# Nanobody swaps against a Leptospira nucleoid-associated protein

The target is nucleoid-associated protein CH371_09985 from Leptospira.

Target sequence: MFGGKSLDNLKQMNQMRVRMKRLEKELESLSFEGKSKNDLVVCIADGKQVVQEIKIEDSLLAKNDKKLLQKSIKQAVNQAMEAAQKVAEEKMGEFRELLS

Starting nanobody, numbered sequentially along its chain: QVQLQESGGGLVQAGGSLRLSCAASGTTLGTYGMGWYRQAPGKQREWVAGISSSGRTYYADFVKGRFTISRDNAKNTVFLQMNSLKPEDTAVYYCNRLVGGRGVKRSPWGKGTQVTVSS

The two are predicted to dock like this:
Amino acid sequence: MFGGKSLDNLKQMNQMRVRMKRLEKELESLSFEGKSKNDLVVCIADGKQVVQEIKIEDSLLAKNDKKLLQKSIKQAVNQAMEAAQKVAEEKMGEFRELLS
Amino acid sequence: QVQLQESGGGLVQAGGSLRLSCAASGTTLGTYGMGWYRQAPGKQREWVAGISSSGRTYYADFVKGRFTISRDNAKNTVFLQMNSLKPEDTAVYYCNRLVGGRGVKRSPWGKGTQVTVSS
């Protein structure tokens, strides 16, 4: 067992932990937008994939069309979640490069 | 098209203060989270601070307590107040947001604003 190598490993593990925590904070601060067709619904989510805001155009409500409303909300929310997941995957790829 | 312009950098002595600004066109910043990043010569760009769409603020471990991120929706501008500056804060500072949707694209990075802290 190399004592100096064990200390270096502990320092590297702590630096990794700090970098992971920093990445988590960065992702929580970002926003991801999803839109339905014709921009009738806009969803804004954060990097933990929590919906922060849903905006619905008055014209959509005036249509009195439950199925179109439901579809538009689903489209916007799913698009926002996909965007957040892609960025999380890109950041996780950067982290994997640091480990290798 | 979203364009971001950073300003407010300069040369300052250690312990001094600077206020950075990030102005946007082509989008309304008030509905989105924003982040500040920095890049020193020979290093990778690193995240410094963020403000979520709900107004929650987050800071990297190395700058917590010295910097404050804020937003003025009327001016469509995000700020970074930097106090107690250290030479290791020397870098080009950038702001950005990430917007997903049909045809997902990140906003282009701006030119940044140089911050130089002399000891």

Every structure and outcome here comes from computation, and none has been measured in an experiment.

## The CDR loops and the target's strands

What does p.Leu98Ile do in the binder's CDR3?

Prediction: The mutant scores below the starting design, which remains the incumbent, or best design so far. Leu98 only grazes target Ser31, yet isoleucine leaves the binder without a reliable placement. Branching next to the backbone may fit poorly here.

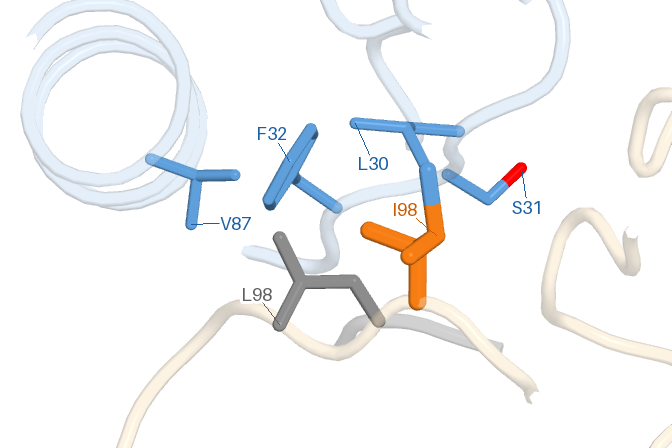
The p.Leu98Ile swap, old side chain in gray and new in orange, with target Leu30, Ser31, Phe32 and Val87 in blue. These views use one predicted model apiece and draw its polar contacts as dashes; the text counts only contacts that most of the models share.

How does p.Ser53Leu fare in the binder's CDR2?

Prediction: It scores below the incumbent. Ser53 lightly brushes target Ser31, Ile44 and Gln52, while the mutant's placement is uncertain. This largely polar patch may be a poor home for a bigger, greasy side chain.

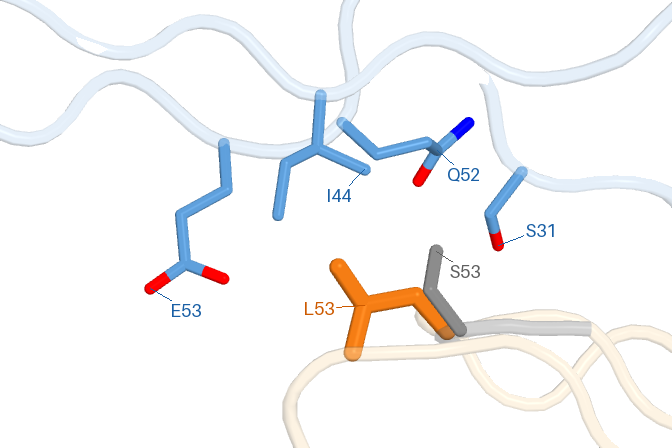
The p.Ser53Leu swap with target Ser31, Ile44, Gln52 and Glu53.

What follows from p.Gly101Gln in CDR3?

Prediction: This mutant lands far below the incumbent. Gly101 skims target Glu33, and with glutamine no dependable complex emerges, so the contacts cannot show why.

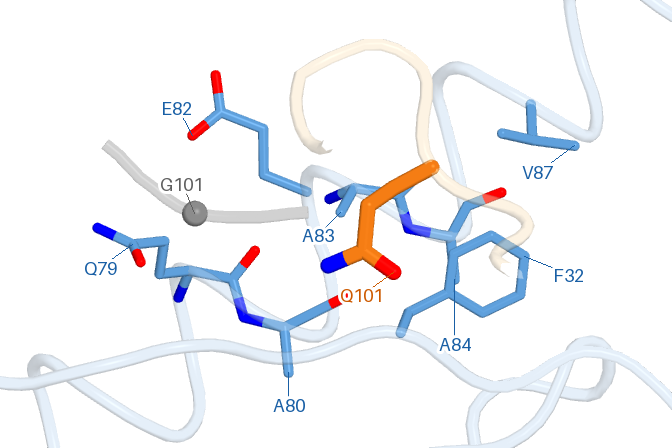
The p.Gly101Gln mutant laid onto the earlier pose, with target Phe32, Gln79, Glu82, Ala83 and Val87.

And p.Arg106Pro, further along CDR3?

Prediction: It scores about level with the incumbent and is not kept. Neither arginine nor proline holds a steady contact with the target, which may explain why losing a charge and stiffening the backbone matter so little.

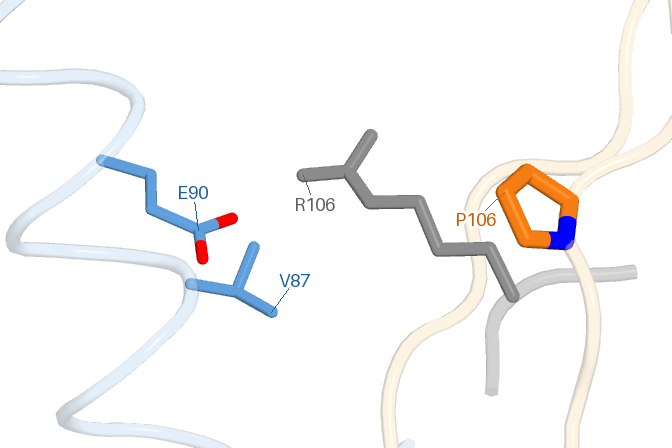
The p.Arg106Pro swap with target Val87 and Glu90.

## The target's helix and the adjoining strand

What happens with p.Tyr58Gln in CDR2?

Prediction: The swap scores below the incumbent. Tyr58 lies against Lys25, Glu28 and Ser29 on a target helix, whereas the glutamine mutant cannot be placed with confidence. A flexible amide probably cannot replace the ring's broad, flat surface.

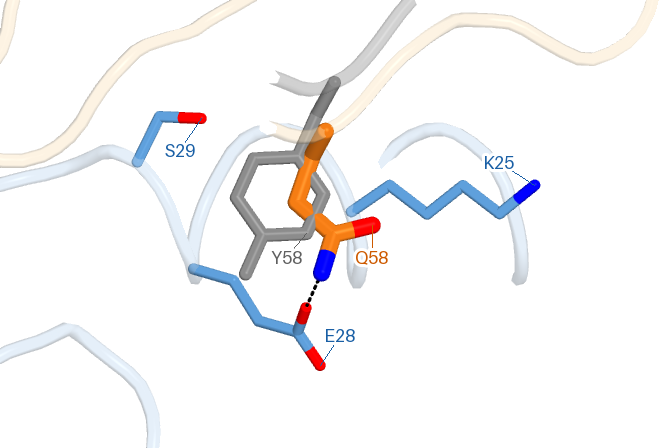
The p.Tyr58Gln swap with target Lys25, Glu28 and Ser29.

How does p.Gly100Phe in CDR3 compare?

Prediction: It scores above the incumbent and is carried forward. Gly100 has only glancing contact with target Phe32, Glu33 and Ala83. Phe100 nestles against target Leu30, Phe32 and Val87, and its backbone hydrogen-bonds to the backbone of target Ser31 and Glu33. The ring plausibly covers a hydrophobic patch while steadying CDR3 along the target's strand. Elsewhere, binder Ser52 and Ser53 gain packing against target Ser29 and Gln52 respectively, while binder Tyr32 loses its packing against target Glu33.

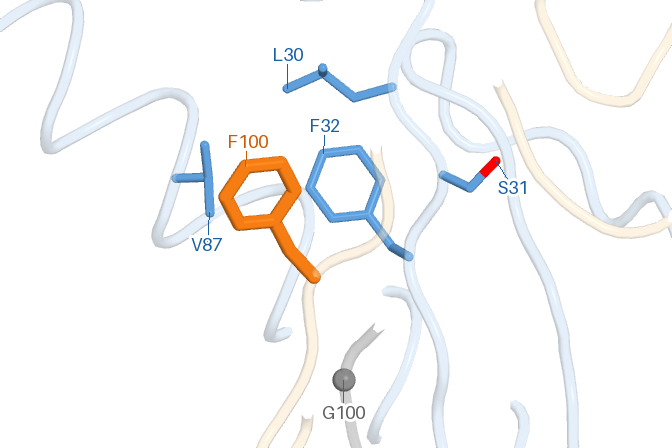
The p.Gly100Phe swap, old binder laid onto the new pose, with target Leu30, Ser31, Phe32 and Val87.

What does p.Leu98Asp do in CDR3?

Prediction: The mutant falls far below the new incumbent. With Phe100 present, binder Leu98 rests on target Ser29 and Leu30 and shares a backbone hydrogen bond with target Ser31. Aspartate gives no trustworthy arrangement, perhaps because it puts a charge where nonpolar packing is needed.

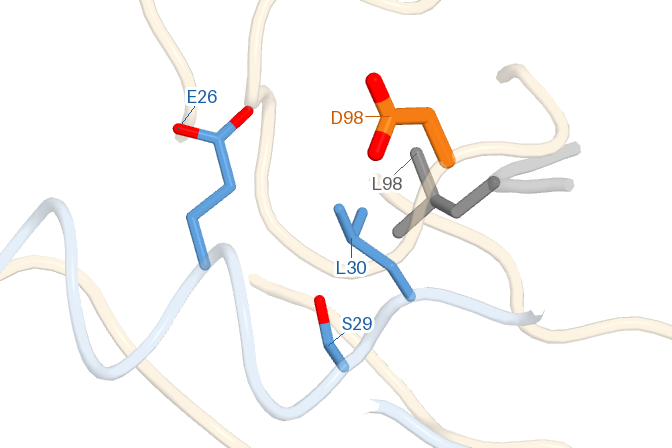
The p.Leu98Asp mutant laid onto the earlier pose, with target Glu26, Ser29 and Leu30.

Where does p.Tyr58Trp in CDR2 leave the design?

Prediction: Far below the incumbent. Tryptophan keeps tyrosine's packing against target Lys25, but not against Glu28 or Ser29. In the binder's framework, Tyr37 loses its hydrogen bond to target Glu26, and Trp47 its packing against target Arg22 and Lys25. Binder Thr31, Tyr32 and Ser53 gain contacts with target Glu53, Glu33 and Gln52 respectively, so the larger ring may tip the binder away from the helix and toward the strands.

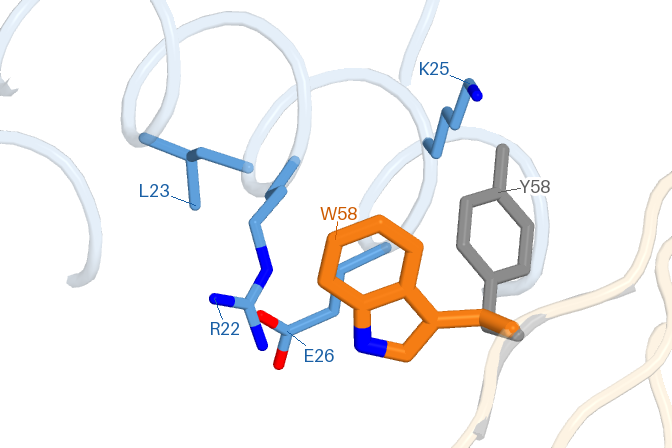
The p.Tyr58Trp swap, old binder laid onto the new pose, with target Arg22, Leu23, Lys25 and Glu26.

What about p.Tyr58Asp at the same position?

Prediction: It scores far below the incumbent. Tyrosine's packing along the helix gives way to an uncertain complex. Aspartate removes the ring and may also be repelled by target Glu28.

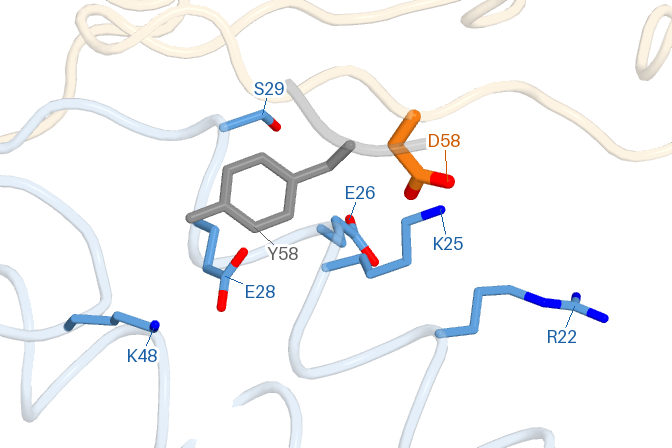
The p.Tyr58Asp swap with target Lys25, Glu26, Glu28 and Ser29.

## CDR1 and CDR2 near target Ser29, Ser31 and Gln52

How does p.Gly33Tyr fare in the binder's CDR1?

Prediction: This swap scores far below the incumbent. The backbone of Gly33 hydrogen-bonds to target Ser31, and with tyrosine the binder has no clear placement. Such a close approach probably leaves no room for a ring.

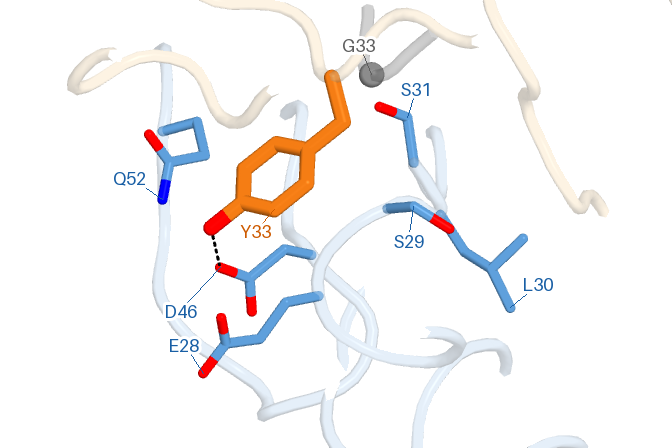
The p.Gly33Tyr swap with target Ser29, Leu30, Ser31, Asp46 and Gln52.

What comes of p.Ser53Asn in CDR2?

Prediction: It roughly ties the incumbent, which stays. Serine's packing against target Gln52 becomes faint contact with target Ser31, Ile44, Gln52 and Glu53. Binder Thr31, Tyr32 and Ser52 also lose packing, at no evident cost.

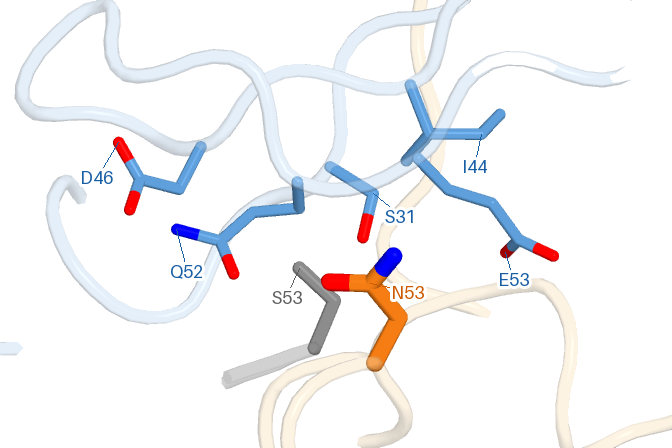
The p.Ser53Asn swap with target Ser31, Ile44, Gln52 and Glu53.

And p.Ser53Thr?

Prediction: It scores about level, and serine is retained. Threonine, which also carries a hydroxyl, keeps the packing against target Gln52. Target Ser31 gains a hydrogen bond with the backbone of binder Leu98 but loses packing from binder Tyr32 and Val99.

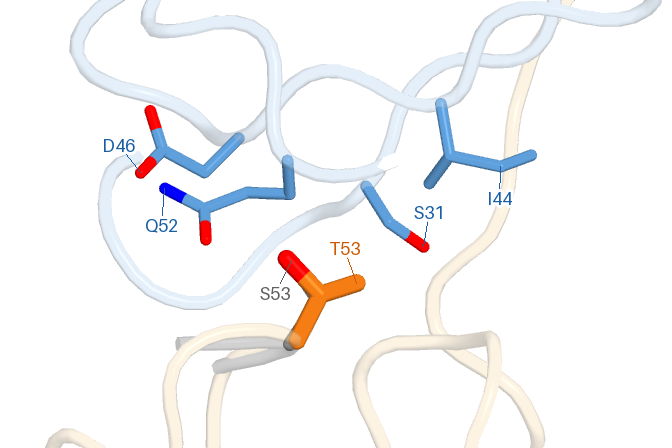
The p.Ser53Thr swap with target Ser31, Ile44, Asp46 and Gln52.

What does p.Gly33Leu do in CDR1?

Prediction: The design drops far below the incumbent. Where glycine's backbone bonds to target Ser31, leucine yields no convincing complex. Both an aromatic and an aliphatic side chain fare badly here, which points to bulk as the cause.

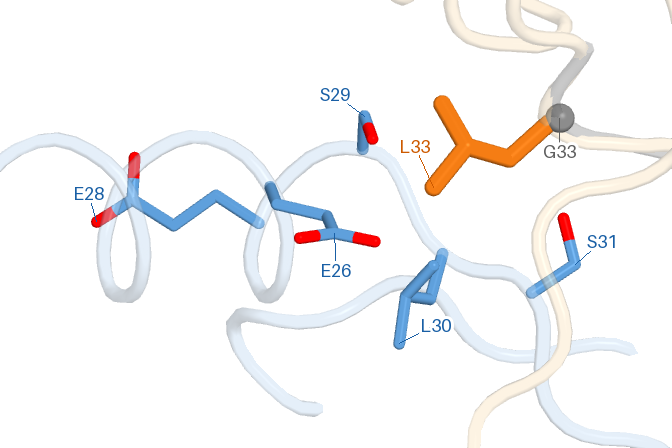
The p.Gly33Leu mutant laid onto the earlier pose, with target Glu28, Ser29, Leu30 and Ser31.

How does p.Ile51Tyr in CDR2 compare?

Prediction: It scores above the incumbent and is carried forward alongside Phe100. Isoleucine and tyrosine both merely graze target Ser29, so direct contacts do not explain the gain. Binder Arg102 picks up packing against target Gln79. Meanwhile binder Thr31 and Tyr32 lose packing against target Ile44 and Ser31 respectively, and binder Tyr37 loses its hydrogen bond to target Glu26. The swap may act indirectly, by adjusting how the binder sits.

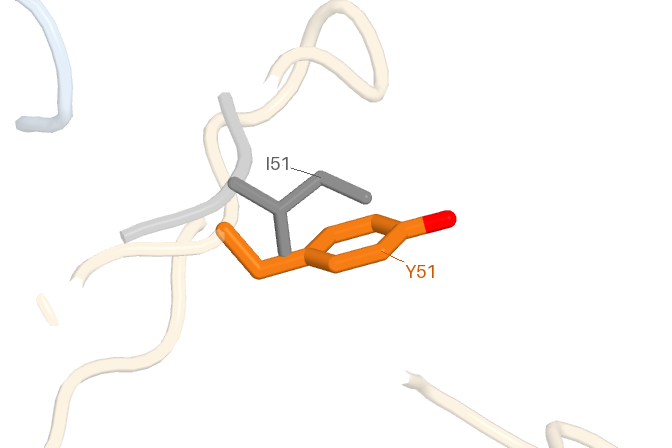
The p.Ile51Tyr swap, with no target residue near enough to draw.

What happens with p.Gly50Phe, next door in CDR2?

Prediction: The mutant scores far below the new incumbent. Gly50 just reaches target Ser29, and phenylalanine leaves the binder's position unresolved. The ring probably crowds the end of the target's helix.

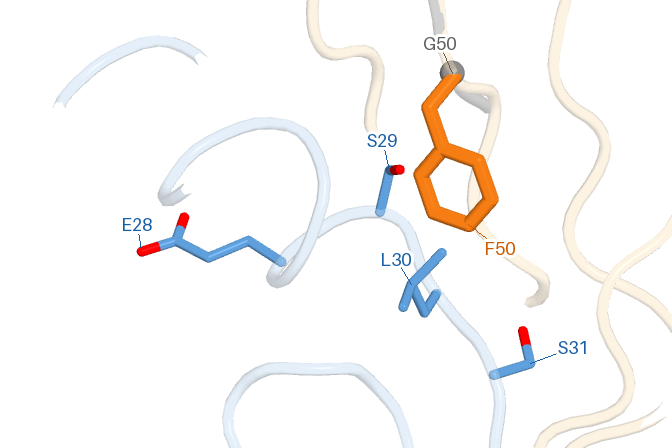
The p.Gly50Phe mutant laid onto the earlier pose, with target Glu28, Ser29, Leu30 and Ser31.

What about p.Ser54Glu in the same loop?

Prediction: It comes in below the incumbent. Glutamate rests against target Gln52 as serine does, but binder Ser53 loses its packing there, and binder Thr31 loses a hydrogen bond to target Glu53. The added negative charge may be unwelcome near target Asp46.

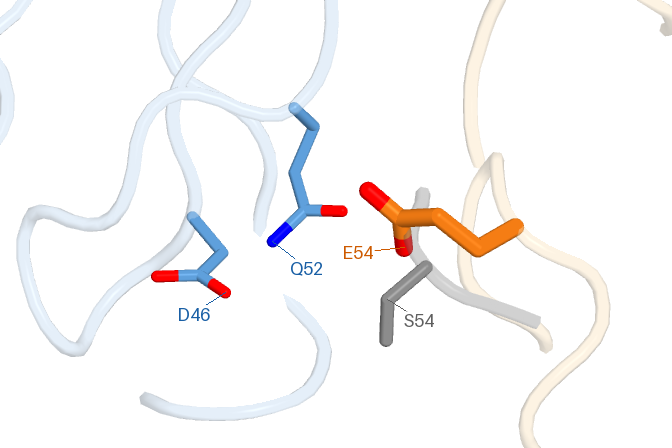
The p.Ser54Glu swap with target Asp46 and Gln52.

## Loop contacts at target Glu33 and Ser29

How does p.Gly101His fare in CDR3?

Prediction: It scores on a par with the incumbent and is not adopted. Glycine brushes target Glu33 and Ala83, whereas histidine hydrogen-bonds to the Glu33 backbone and leans on target Lys35. Binder Tyr37 regains its bond to target Glu26, but binder Ser54 and Val104 lose packing, so gains and losses may cancel.

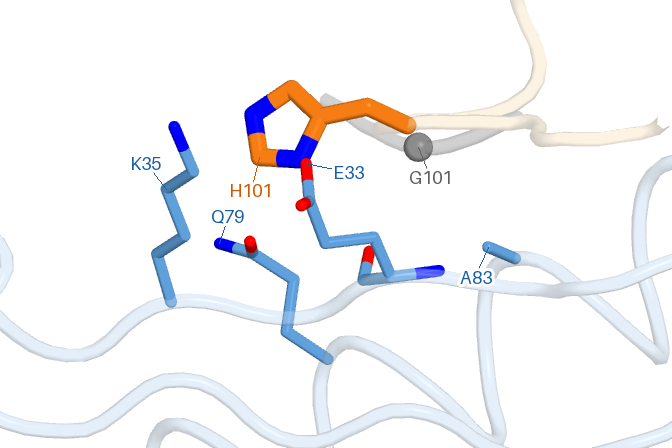
The p.Gly101His swap with target Glu33, Lys35, Gln79 and Ala83.

What follows from p.Ser52Gly in CDR2?

Prediction: Mutant and incumbent score about alike, and the incumbent stays. Serine's packing against target Ser29 fades to a light touch. Binder Ser54 and Tyr58 also lose packing against target Gln52 and Lys25 respectively, without a clear penalty.

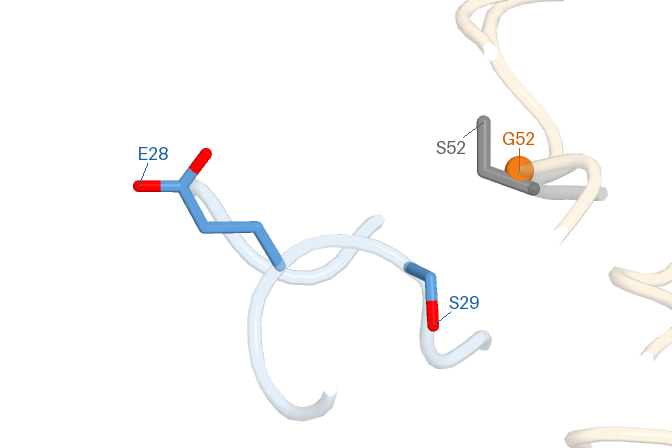
The p.Ser52Gly swap with target Glu28 and Ser29.

## The whole interface

The best design overall combines p.Gly100Phe and p.Ile51Tyr. It scores far above the starting nanobody, and its interface is predicted with moderate confidence.

Final sequence: QVQLQESGGGLVQAGGSLRLSCAASGTTLGTYGMGWYRQAPGKQREWVAGYSSSGRTYYADFVKGRFTISRDNAKNTVFLQMNSLKPEDTAVYYCNRLVFGRGVKRSPWGKGTQVTVSS

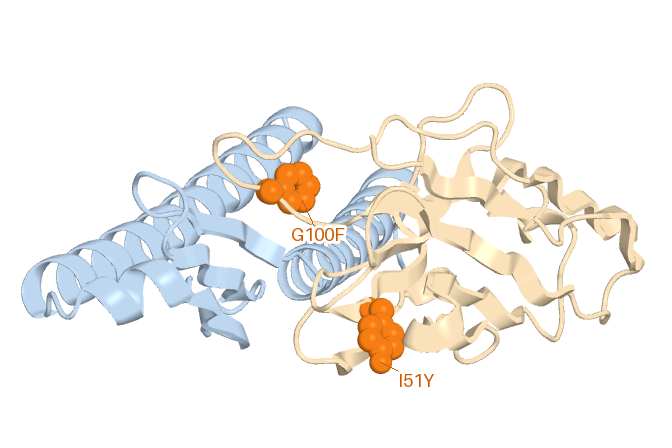
The final complex, target in pale blue and binder in pale orange, with side chains that differ from the start as orange spheres.

What does this target want from a binder?

The predictions favor a CDR3 that pairs its backbone with the target strand at Ser31 and Glu33 while covering the neighboring hydrophobic surface. Binder Phe100 supplies a ring for target Leu30, Phe32 and Val87, and leucine suits binder position 98 better than isoleucine or aspartate. Binder Arg102 adds a modelled salt bridge to target Glu82.

Against the target helix at Lys25, Glu28 and Ser29, they favor binder Tyr58 over glutamine, aspartate or tryptophan. Target Arg22 meets the binder's aromatic Trp47 and Phe62 and forms salt bridges with its Glu46 and Asp61, although no swap tests these framework residues.

Tyrosine is preferred at binder position 51, apparently for indirect reasons, and small polar side chains suit position 53. Position 101 is ambiguous, since glutamine fares badly and histidine is neutral, but in different incumbents. The predictions favor keeping binder Gly33 and Gly50 free of bulk, and avoiding leucine at 53 and negative charge at 54, 58 and 98.